Target, the ATP cone domain protein from Clostridium: MKIIKKNGRVEKFEVNKIKGTVSKASDDVKQPLTEGDLISLCRAIESKLKSMNRELTSSYEVFGLIIIILKQEGFSKVADGYCKGAY

Starting design, a 92-residue minibinder: SSMPEILDNFSDFMFEIFLLNGKVKGEVSDELYNRFDTNMTAFGIAKAQLTMARDNGDEKGVEKYLKKALKILAKLEPIMAEMEPIYAKMLQ

Structure prediction before any mutation:
């Protein structure tokens, strides 16, 4: 799976990079996620991307998935913080 | 094909626009780029909502988020039309 960044560069998608930015957002809103929560989030994102049967995604598409999956998992405060932050 | 499948195919078109946008950044005004970025962010969220509703069998959610995604797409079309000749020039 590859990702188009907002600057138009195409890179290998590294889902584990999301852990750092989401964890920071969770700390900023004082609802820290556990390592298990972060692992579950990454697995959910990868599962959704694989179900699309595409080799390419975008930072906009992944950002949307992070927001919606966080809300679906009961972390709406973290999702709102992540949406506000430049992570 | 169904309308949700059409939006999935539109994501492939949007990936091509992302590649072209990277080549044009610096040639597009901050105002035009910010309109694109704002609406593309909203489109990504709407598409994720549609995907989740579809996977959960939420038929009302599918209808709701499809309409939302199509409304945002209608806003993106003139923005992409403004950017397209700039991309064409840069690719020549």
């Amino acid at each position: 799976m590859k990702i188009i960044k907002k600057n138009g560069r195409v890179e290998k998608f590294e889902v584990n990079k999301i852990k750092g930015t989401v964890s920071k957002a969770s700390d900023d809103v004082k609802q820290p996620l556990t390592e298990g929560d972060l692992i579950s989030l990454c697995r959910a994102i990868e599962s959704k991307l694989k179900s699309m049967n595409r080799e390419l995604t975008s930072s906009y598409e992944v950002f949307g998935l992070i927001i919606i999956i966080l809300k679906q998992e009961g972390f709406s405060k973290v999702a709102d913080g992540y949406c506000k932050g430049a992570y | 094909s169904s309308m949700p499948e059409i939006l999935d195919n539109f994501s492939d078109f949007m990936f091509e626009i992302f590649l072209l946008n990277g080549k044009v950044k610096g040639e597009v005004s901050d105002e035009l780029y910010n309109r694109f970025d704002t609406n593309m962010t909203a489109f990504g969220i709407a598409k994720a909502q549609l995907t989740m509703a579809r996977d959960n069998g939420d038929e009302k959610g599918v209808e709701k988020y499809l309409k939302k995604a199509l409304k945002i797409l209608a806003k993106l079309e003139p923005i992409m039309a403004e950017m397209e000749p700039i991309y064409a020039k840069m690719l020549q």

The site centers on a target helix carrying Tyr60, Glu61, Phe63, Gly64 and Ile68, flanked by strands bearing Ile4, Leu56 and Ser58 and loops bearing Lys6 and Arg54. The binder's first helix meets the strands, while its second lies along the target helix.

Every structure and binding outcome here comes from computation, with nothing measured. Each variant makes one swap in the parent, the best design up to that point.

## Asp8 to Glu

Consider Asp8 to Glu, in the binder's first helix, where the aspartate only grazes target Arg54. Does it raise, lower or preserve binding? It is predicted to preserve it, and the parent stays. Glu8 finds no lasting partner, although binder Phe18 picks up contacts with target Lys5 and Lys6. Losing so faint a contact probably costs little.

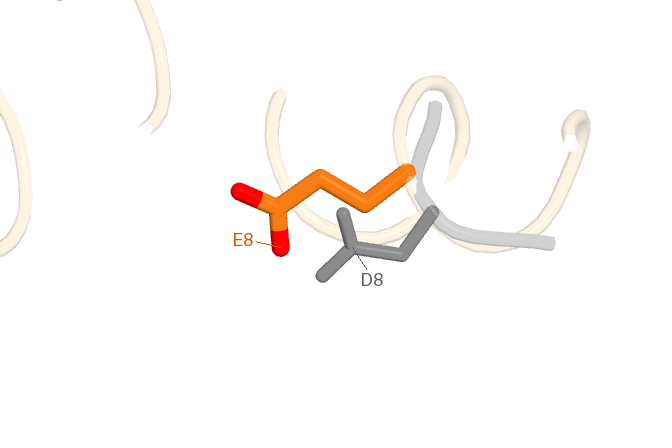
Asp8 to Glu, with the old side chain gray and the new one orange; target residues, otherwise blue, are too distant to appear. The close-ups each come from a single predicted structure, whose polar contacts are dashed; a bond that most other predictions lack is treated as absent in the text.

## Ile45 to Val

Ile45, in the binder's second helix, rests against target Ile68. If we change it to Val, does binding go down? Yes, predicted binding drops, so Ile stays. One carbon shorter, valine only brushes target Gly64 and Ile68, which suggests that this parent needs isoleucine's reach.

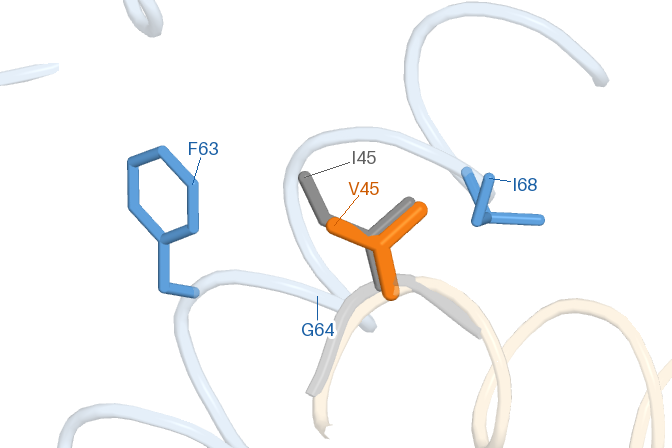
Ile45 to Val, beside target Phe63, Gly64 and Ile68.

## Gln49 to Leu

Binder Gln49, one turn along, also leans on target Ile68. Is the interaction likely to be reinforced by Gln49 to Leu? No, it is predicted to be badly undermined, and the swap is dropped. No reliable bound arrangement emerges. Leucine would seem a natural neighbor for isoleucine, and the contacts do not explain the loss.

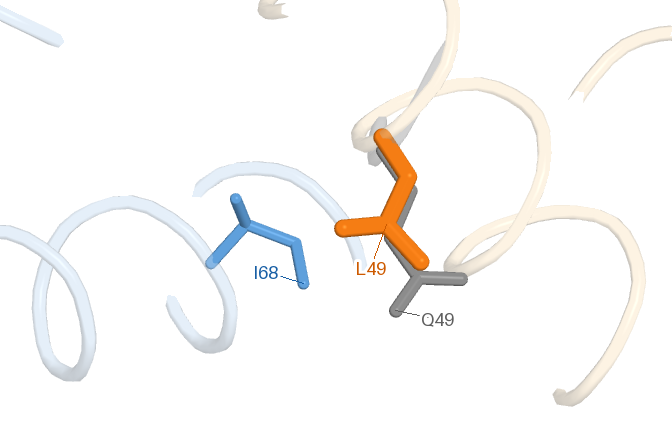
Gln49 to Leu, beside target Ile68.

## Lys47 to Leu

Lys47, in the binder's second helix, forms a salt bridge with target Glu61 but sits near the positive target Arg54. Is the Lys47 to Leu variant worth synthesizing for tighter binding? No, it is predicted to bind far worse, so Lys remains. The binder can no longer be placed with confidence. The salt bridge probably matters more than any relief from repulsion.

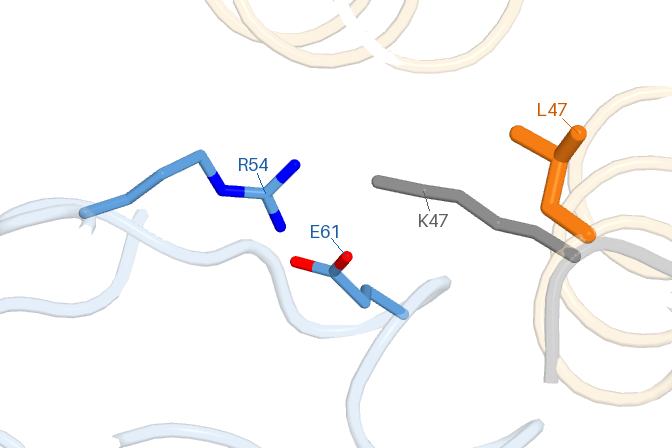
Lys47 to Leu, with target Arg54 and Glu61.

## Thr41 to Lys

Thr41, in the binder's second helix, touches target Phe63. True or false: Thr41 to Lys strengthens binding? True, predicted binding improves, and this variant becomes the parent. Lys41 lies against both Tyr60 and Phe63 of the target, while binder Ile45 gains target Phe63 and Ile67. Lysine's long hydrocarbon stem plausibly covers the rings well enough to offset the like charge of nearby target Lys6.

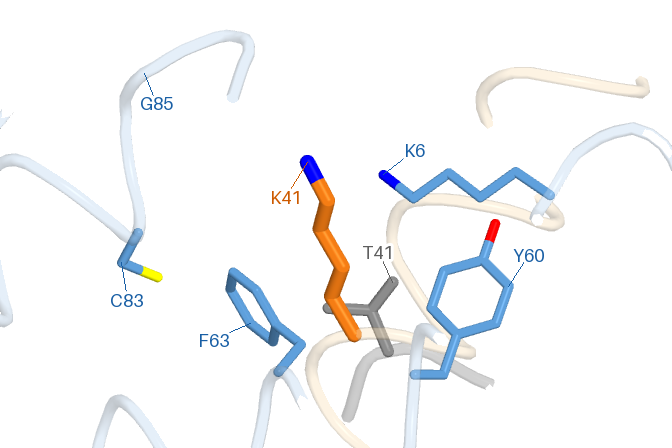
Thr41 to Lys, with target Lys6, Tyr60 and Phe63.

## Gly44 to Leu

Gly44, in the binder's second helix, makes only glancing contact with target Tyr60 and Gly64. Does Gly44 to Leu weaken or strengthen the association? It weakens it greatly in the prediction, and Gly is kept. No trustworthy complex results. The helices probably approach too closely here to admit a bulky side chain.

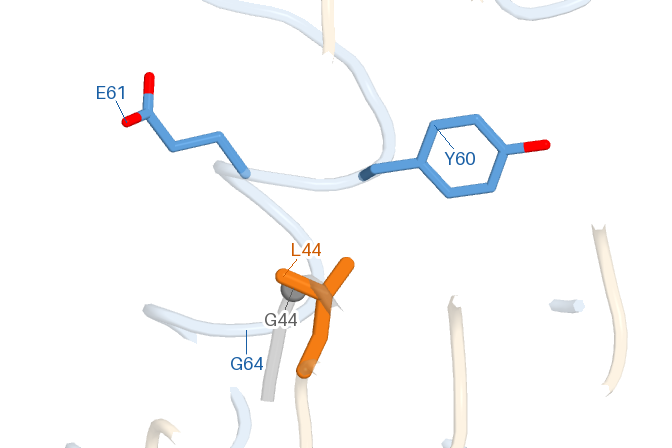
Gly44 to Leu, facing target Tyr60, Glu61 and Gly64.

## Phe15 to Asn

Consider Phe15 to Asn, in the binder's first helix, where the ring covers target Ile4, Leu56, Thr57 and Ser58. Does it raise, lower or preserve binding? It raises predicted binding, and Asn15 is carried forward. Asparagine still touches Ile4 and Leu56 and adds a hydrogen bond to the Leu56 backbone. This strand may be better served by a polar partner than by a large ring.

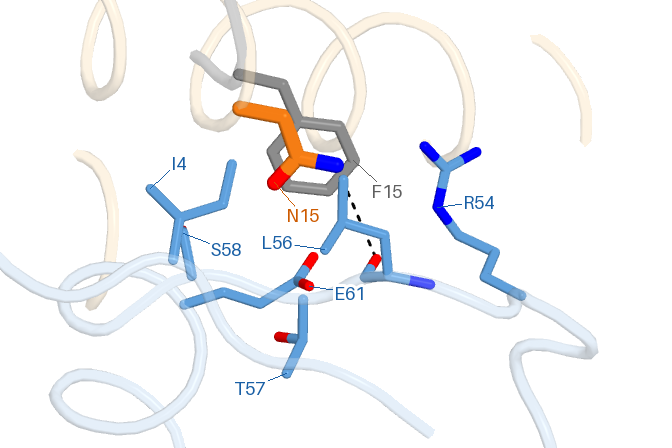
Phe15 to Asn, with target Ile4, Leu56, Thr57 and Ser58.

## Ile45 to Val, with Lys41 and Asn15

Binder Ile45 now contacts target Phe63, Ile67 and Ile68. If we introduce Val in this parent, does binding go down? No, it is predicted to hold steady, and the parent is retained. Valine keeps all three partners. The broader contact seems to make the missing carbon less important, so a swap's effect can depend on its surroundings.

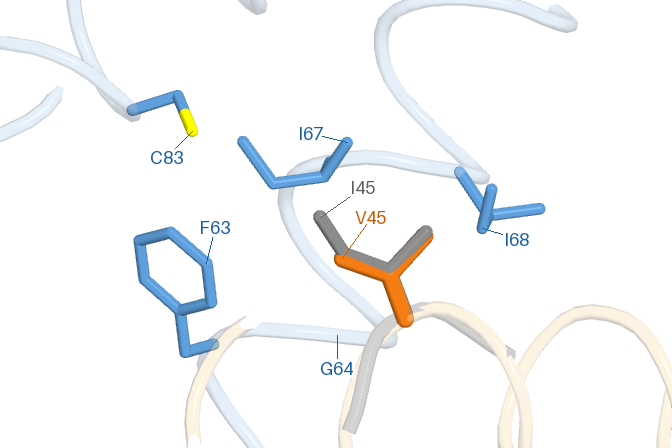
Ile45 to Val, among target Phe63, Ile67 and Ile68.

## Gly44 to Leu, with Lys41 and Asn15

Binder Gly44 still just skims target Tyr60 and Gly64. Is Gly44 to Leu likely to reinforce the interaction in this parent? No, the predicted interaction is severely undermined, and Gly stays. Again there is no dependable bound structure, consistent with a lack of room in both parents.

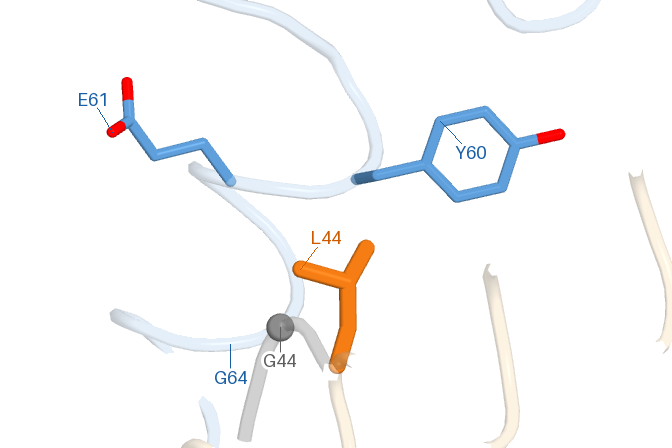
Gly44 to Leu, opposite target Tyr60, Glu61 and Gly64.

## Ser11 to Asp

Ser11, in the binder's first helix, touches target Arg54 and hydrogen bonds to target Glu61. Is Ser11 to Asp worth making for tighter binding? No, it is expected to bind worse and is set aside. Asp11 forms a salt bridge with Arg54 but brings negative charge close to Glu61. Binder Asp8 and Asp12 lose the bridges they make to Arg54 in the parent, and Asn15 loses its bond to the target backbone. The new ion pair apparently costs more than it returns.

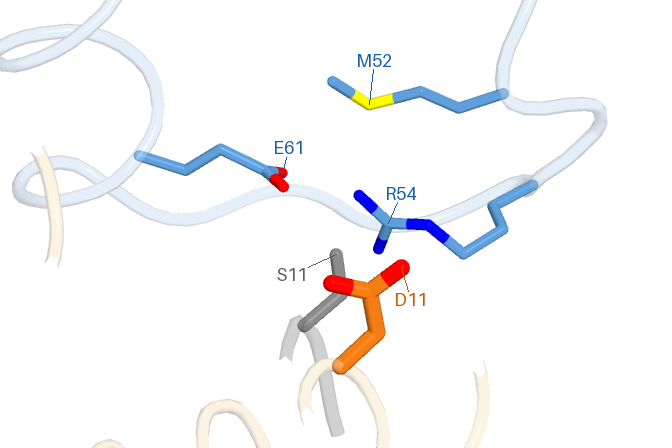
Ser11 to Asp, with target Met52, Arg54 and Glu61.

## Phe18 to His

Phe18, in the binder's first helix, spreads over target Ile4, Lys5, Lys6, Ser58, Ser59 and Tyr60. True or false: Phe18 to His strengthens binding? True, computed binding improves, and His18 joins the parent. Histidine stays against Ile4 and Tyr60 while hydrogen bonding to Ser58 and the backbones of Lys5 and Lys6. Binder Asn15 also gains a bond to the Ser58 backbone, and binder Lys25 and Phe36 reach target Asn7 and Tyr60, respectively. A ring with polar nitrogens likely suits this partly polar surface.

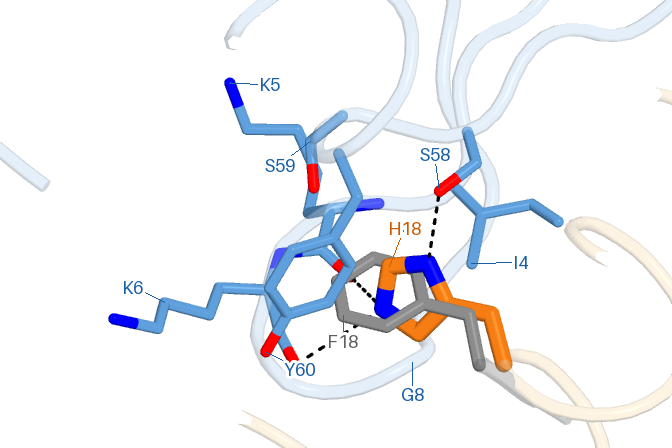
Phe18 to His, with target Ile4, Lys5, Lys6, Ser58 and Tyr60.

## Asp55 to Gln

Asp55, in the binder's second helix, forms a salt bridge with target Lys48. Does Asp55 to Gln weaken or strengthen the association? It is predicted to do neither, so the parent stands. Gln55 hydrogen bonds to the same lysine, which may compensate for the lost ion pair.

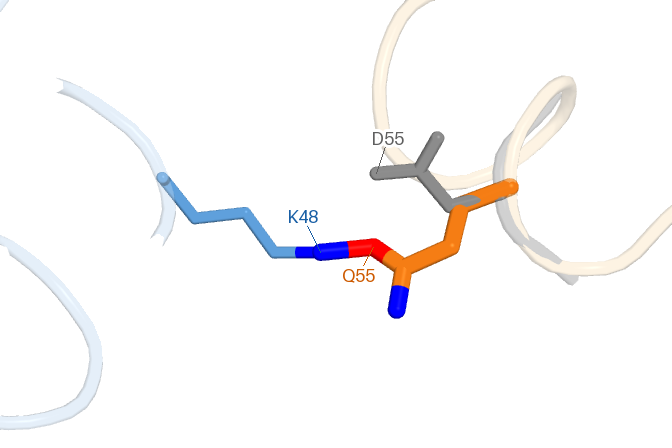
Asp55 to Gln, beside target Lys48.

## Met40 to Leu

Consider Met40 to Leu, where the binder's second helix presses on target Tyr60. Does binding rise, fall or hold? It holds in the prediction, and Met stays. Leucine meets the same ring, suggesting that either hydrophobic side chain serves.

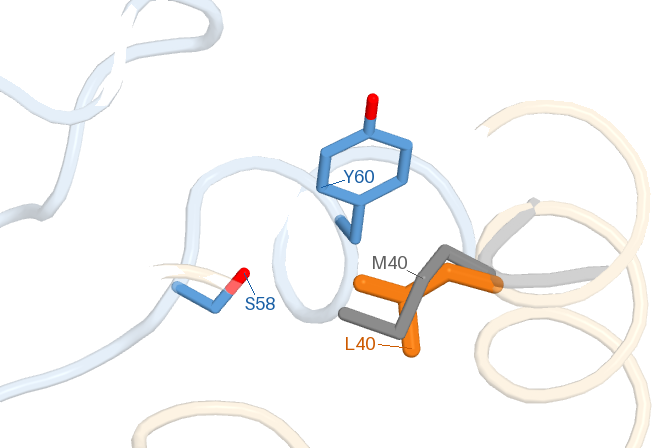
Met40 to Leu, with target Ser58 and Tyr60.

## Lys41 to Arg

Binder Lys41, still near target Lys6, now lies against target Tyr60, Phe63 and Tyr87 and hydrogen bonds to the Tyr87 backbone. If we introduce Arg, does binding go down? No, modeled binding holds steady, and Lys is kept. Arginine retains Tyr60, Phe63 and the nearby like charge, but bonds to the backbone of target Cys83 instead. The two long side chains appear to do similar work.

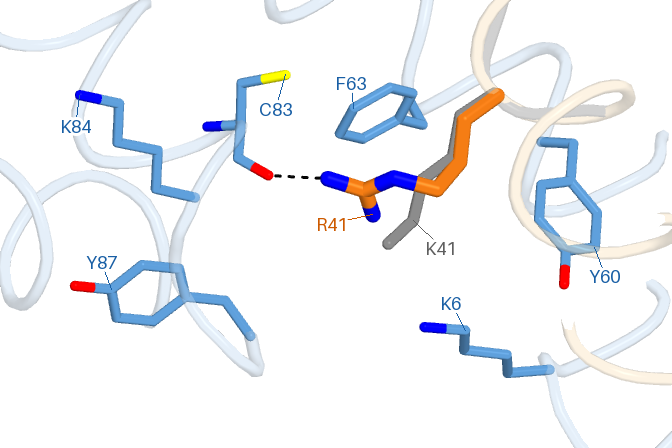
Lys41 to Arg, with target Lys6, Tyr60, Phe63, Cys83 and Tyr87.

## Gly22 to Lys

Gly22, in the binder's first helix, scarcely reaches target Asn7 and Gly8. Is the interaction likely to be reinforced by Gly22 to Lys? No, it is predicted to stay as it is, and the parent is unchanged. Lys22 settles against Gly8 and binder His18 against target Lys6, but binder Lys25 leaves Asn7. These small changes may cancel.

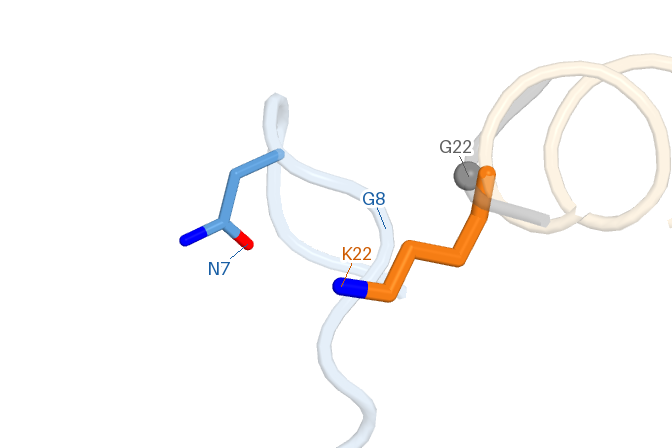
Gly22 to Lys, beside target Asn7 and Gly8.

## Met52 to Glu

Met52, in the binder's second helix, contacts target Lys48, Ile68, Ile69 and Gln72. Is Met52 to Glu worth synthesizing for tighter binding? Probably not; predicted binding looks unchanged, and Met remains. Glutamate trades that packing for a hydrogen bond to Gln72. Either the bond compensates or the packing contributes less than it appears to.

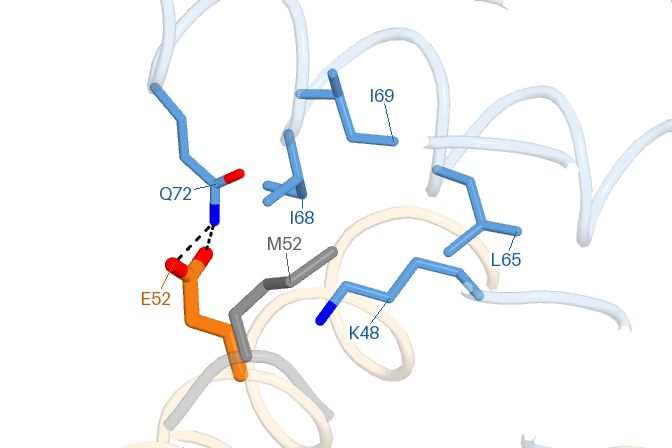
Met52 to Glu, with target Lys48, Ile68, Ile69 and Gln72.

## Lys41 to Leu

Binder Lys41 brings a positive charge, contact with target Tyr60, Phe63 and Tyr87, and a bond to the Tyr87 backbone. True or false: Lys41 to Leu strengthens binding? False; computed binding is essentially unchanged, so Lys stays. Leucine loses the hydrogen bond, avoids repelling target Lys6, and touches all three rings plus target Ala86. Since Lys, Arg and Leu fare alike, reaching the rings probably matters more than charge.

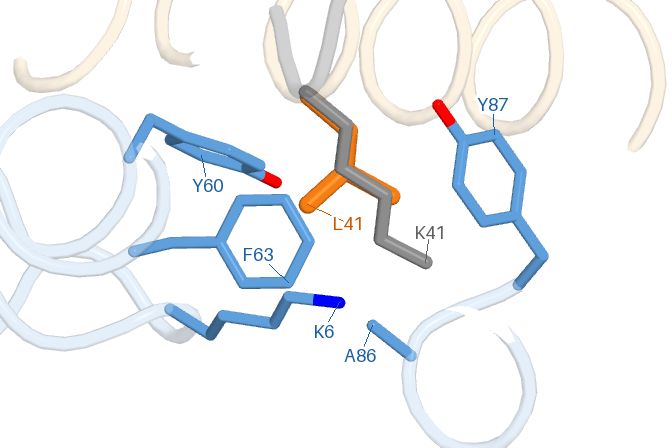
Lys41 to Leu, with target Tyr60, Phe63, Ala86 and Tyr87.

## What this target wants

The best design combines Thr41 to Lys, Phe15 to Asn and Phe18 to His. Its interface is modeled with confidence, and its predicted binding is far better than the starting design's.

Its sequence: SSMPEILDNFSDFMNEIHLLNGKVKGEVSDELYNRFDTNMKAFGIAKAQLTMARDNGDEKGVEKYLKKALKILAKLEPIMAEMEPIYAKMLQ

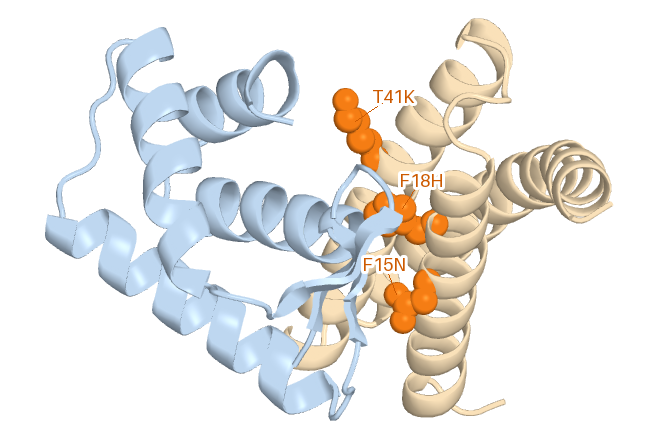
The final complex, with the target pale blue, the binder pale orange and the side chains that differ from the start as orange spheres.

On the binder's first helix, the predictions favor side chains that both pack and hydrogen bond to the target backbone, with Asn15 and His18 each preferred to phenylalanine. They also favor neutral Ser11 over aspartate beside target Glu61, leaving target Arg54 to binder Asp8 and Asp12.

On the second helix, they favor a side chain at 41 long enough to cover target Tyr60 and Phe63, glycine at 44, Lys47 paired with target Glu61, and Gln49 against target Ile68. Leucine is best avoided at 44, 47 and 49, and Ile is safer than Val at 45. Binder Asp37, which bonds to target Lys6 and Tyr60, and binder Ala48, which sits against the target helix, also belong to the interface, though neither is varied here. Binder positions 8, 22, 40, 52 and 55 each accept the one swap tried with little change in predicted binding.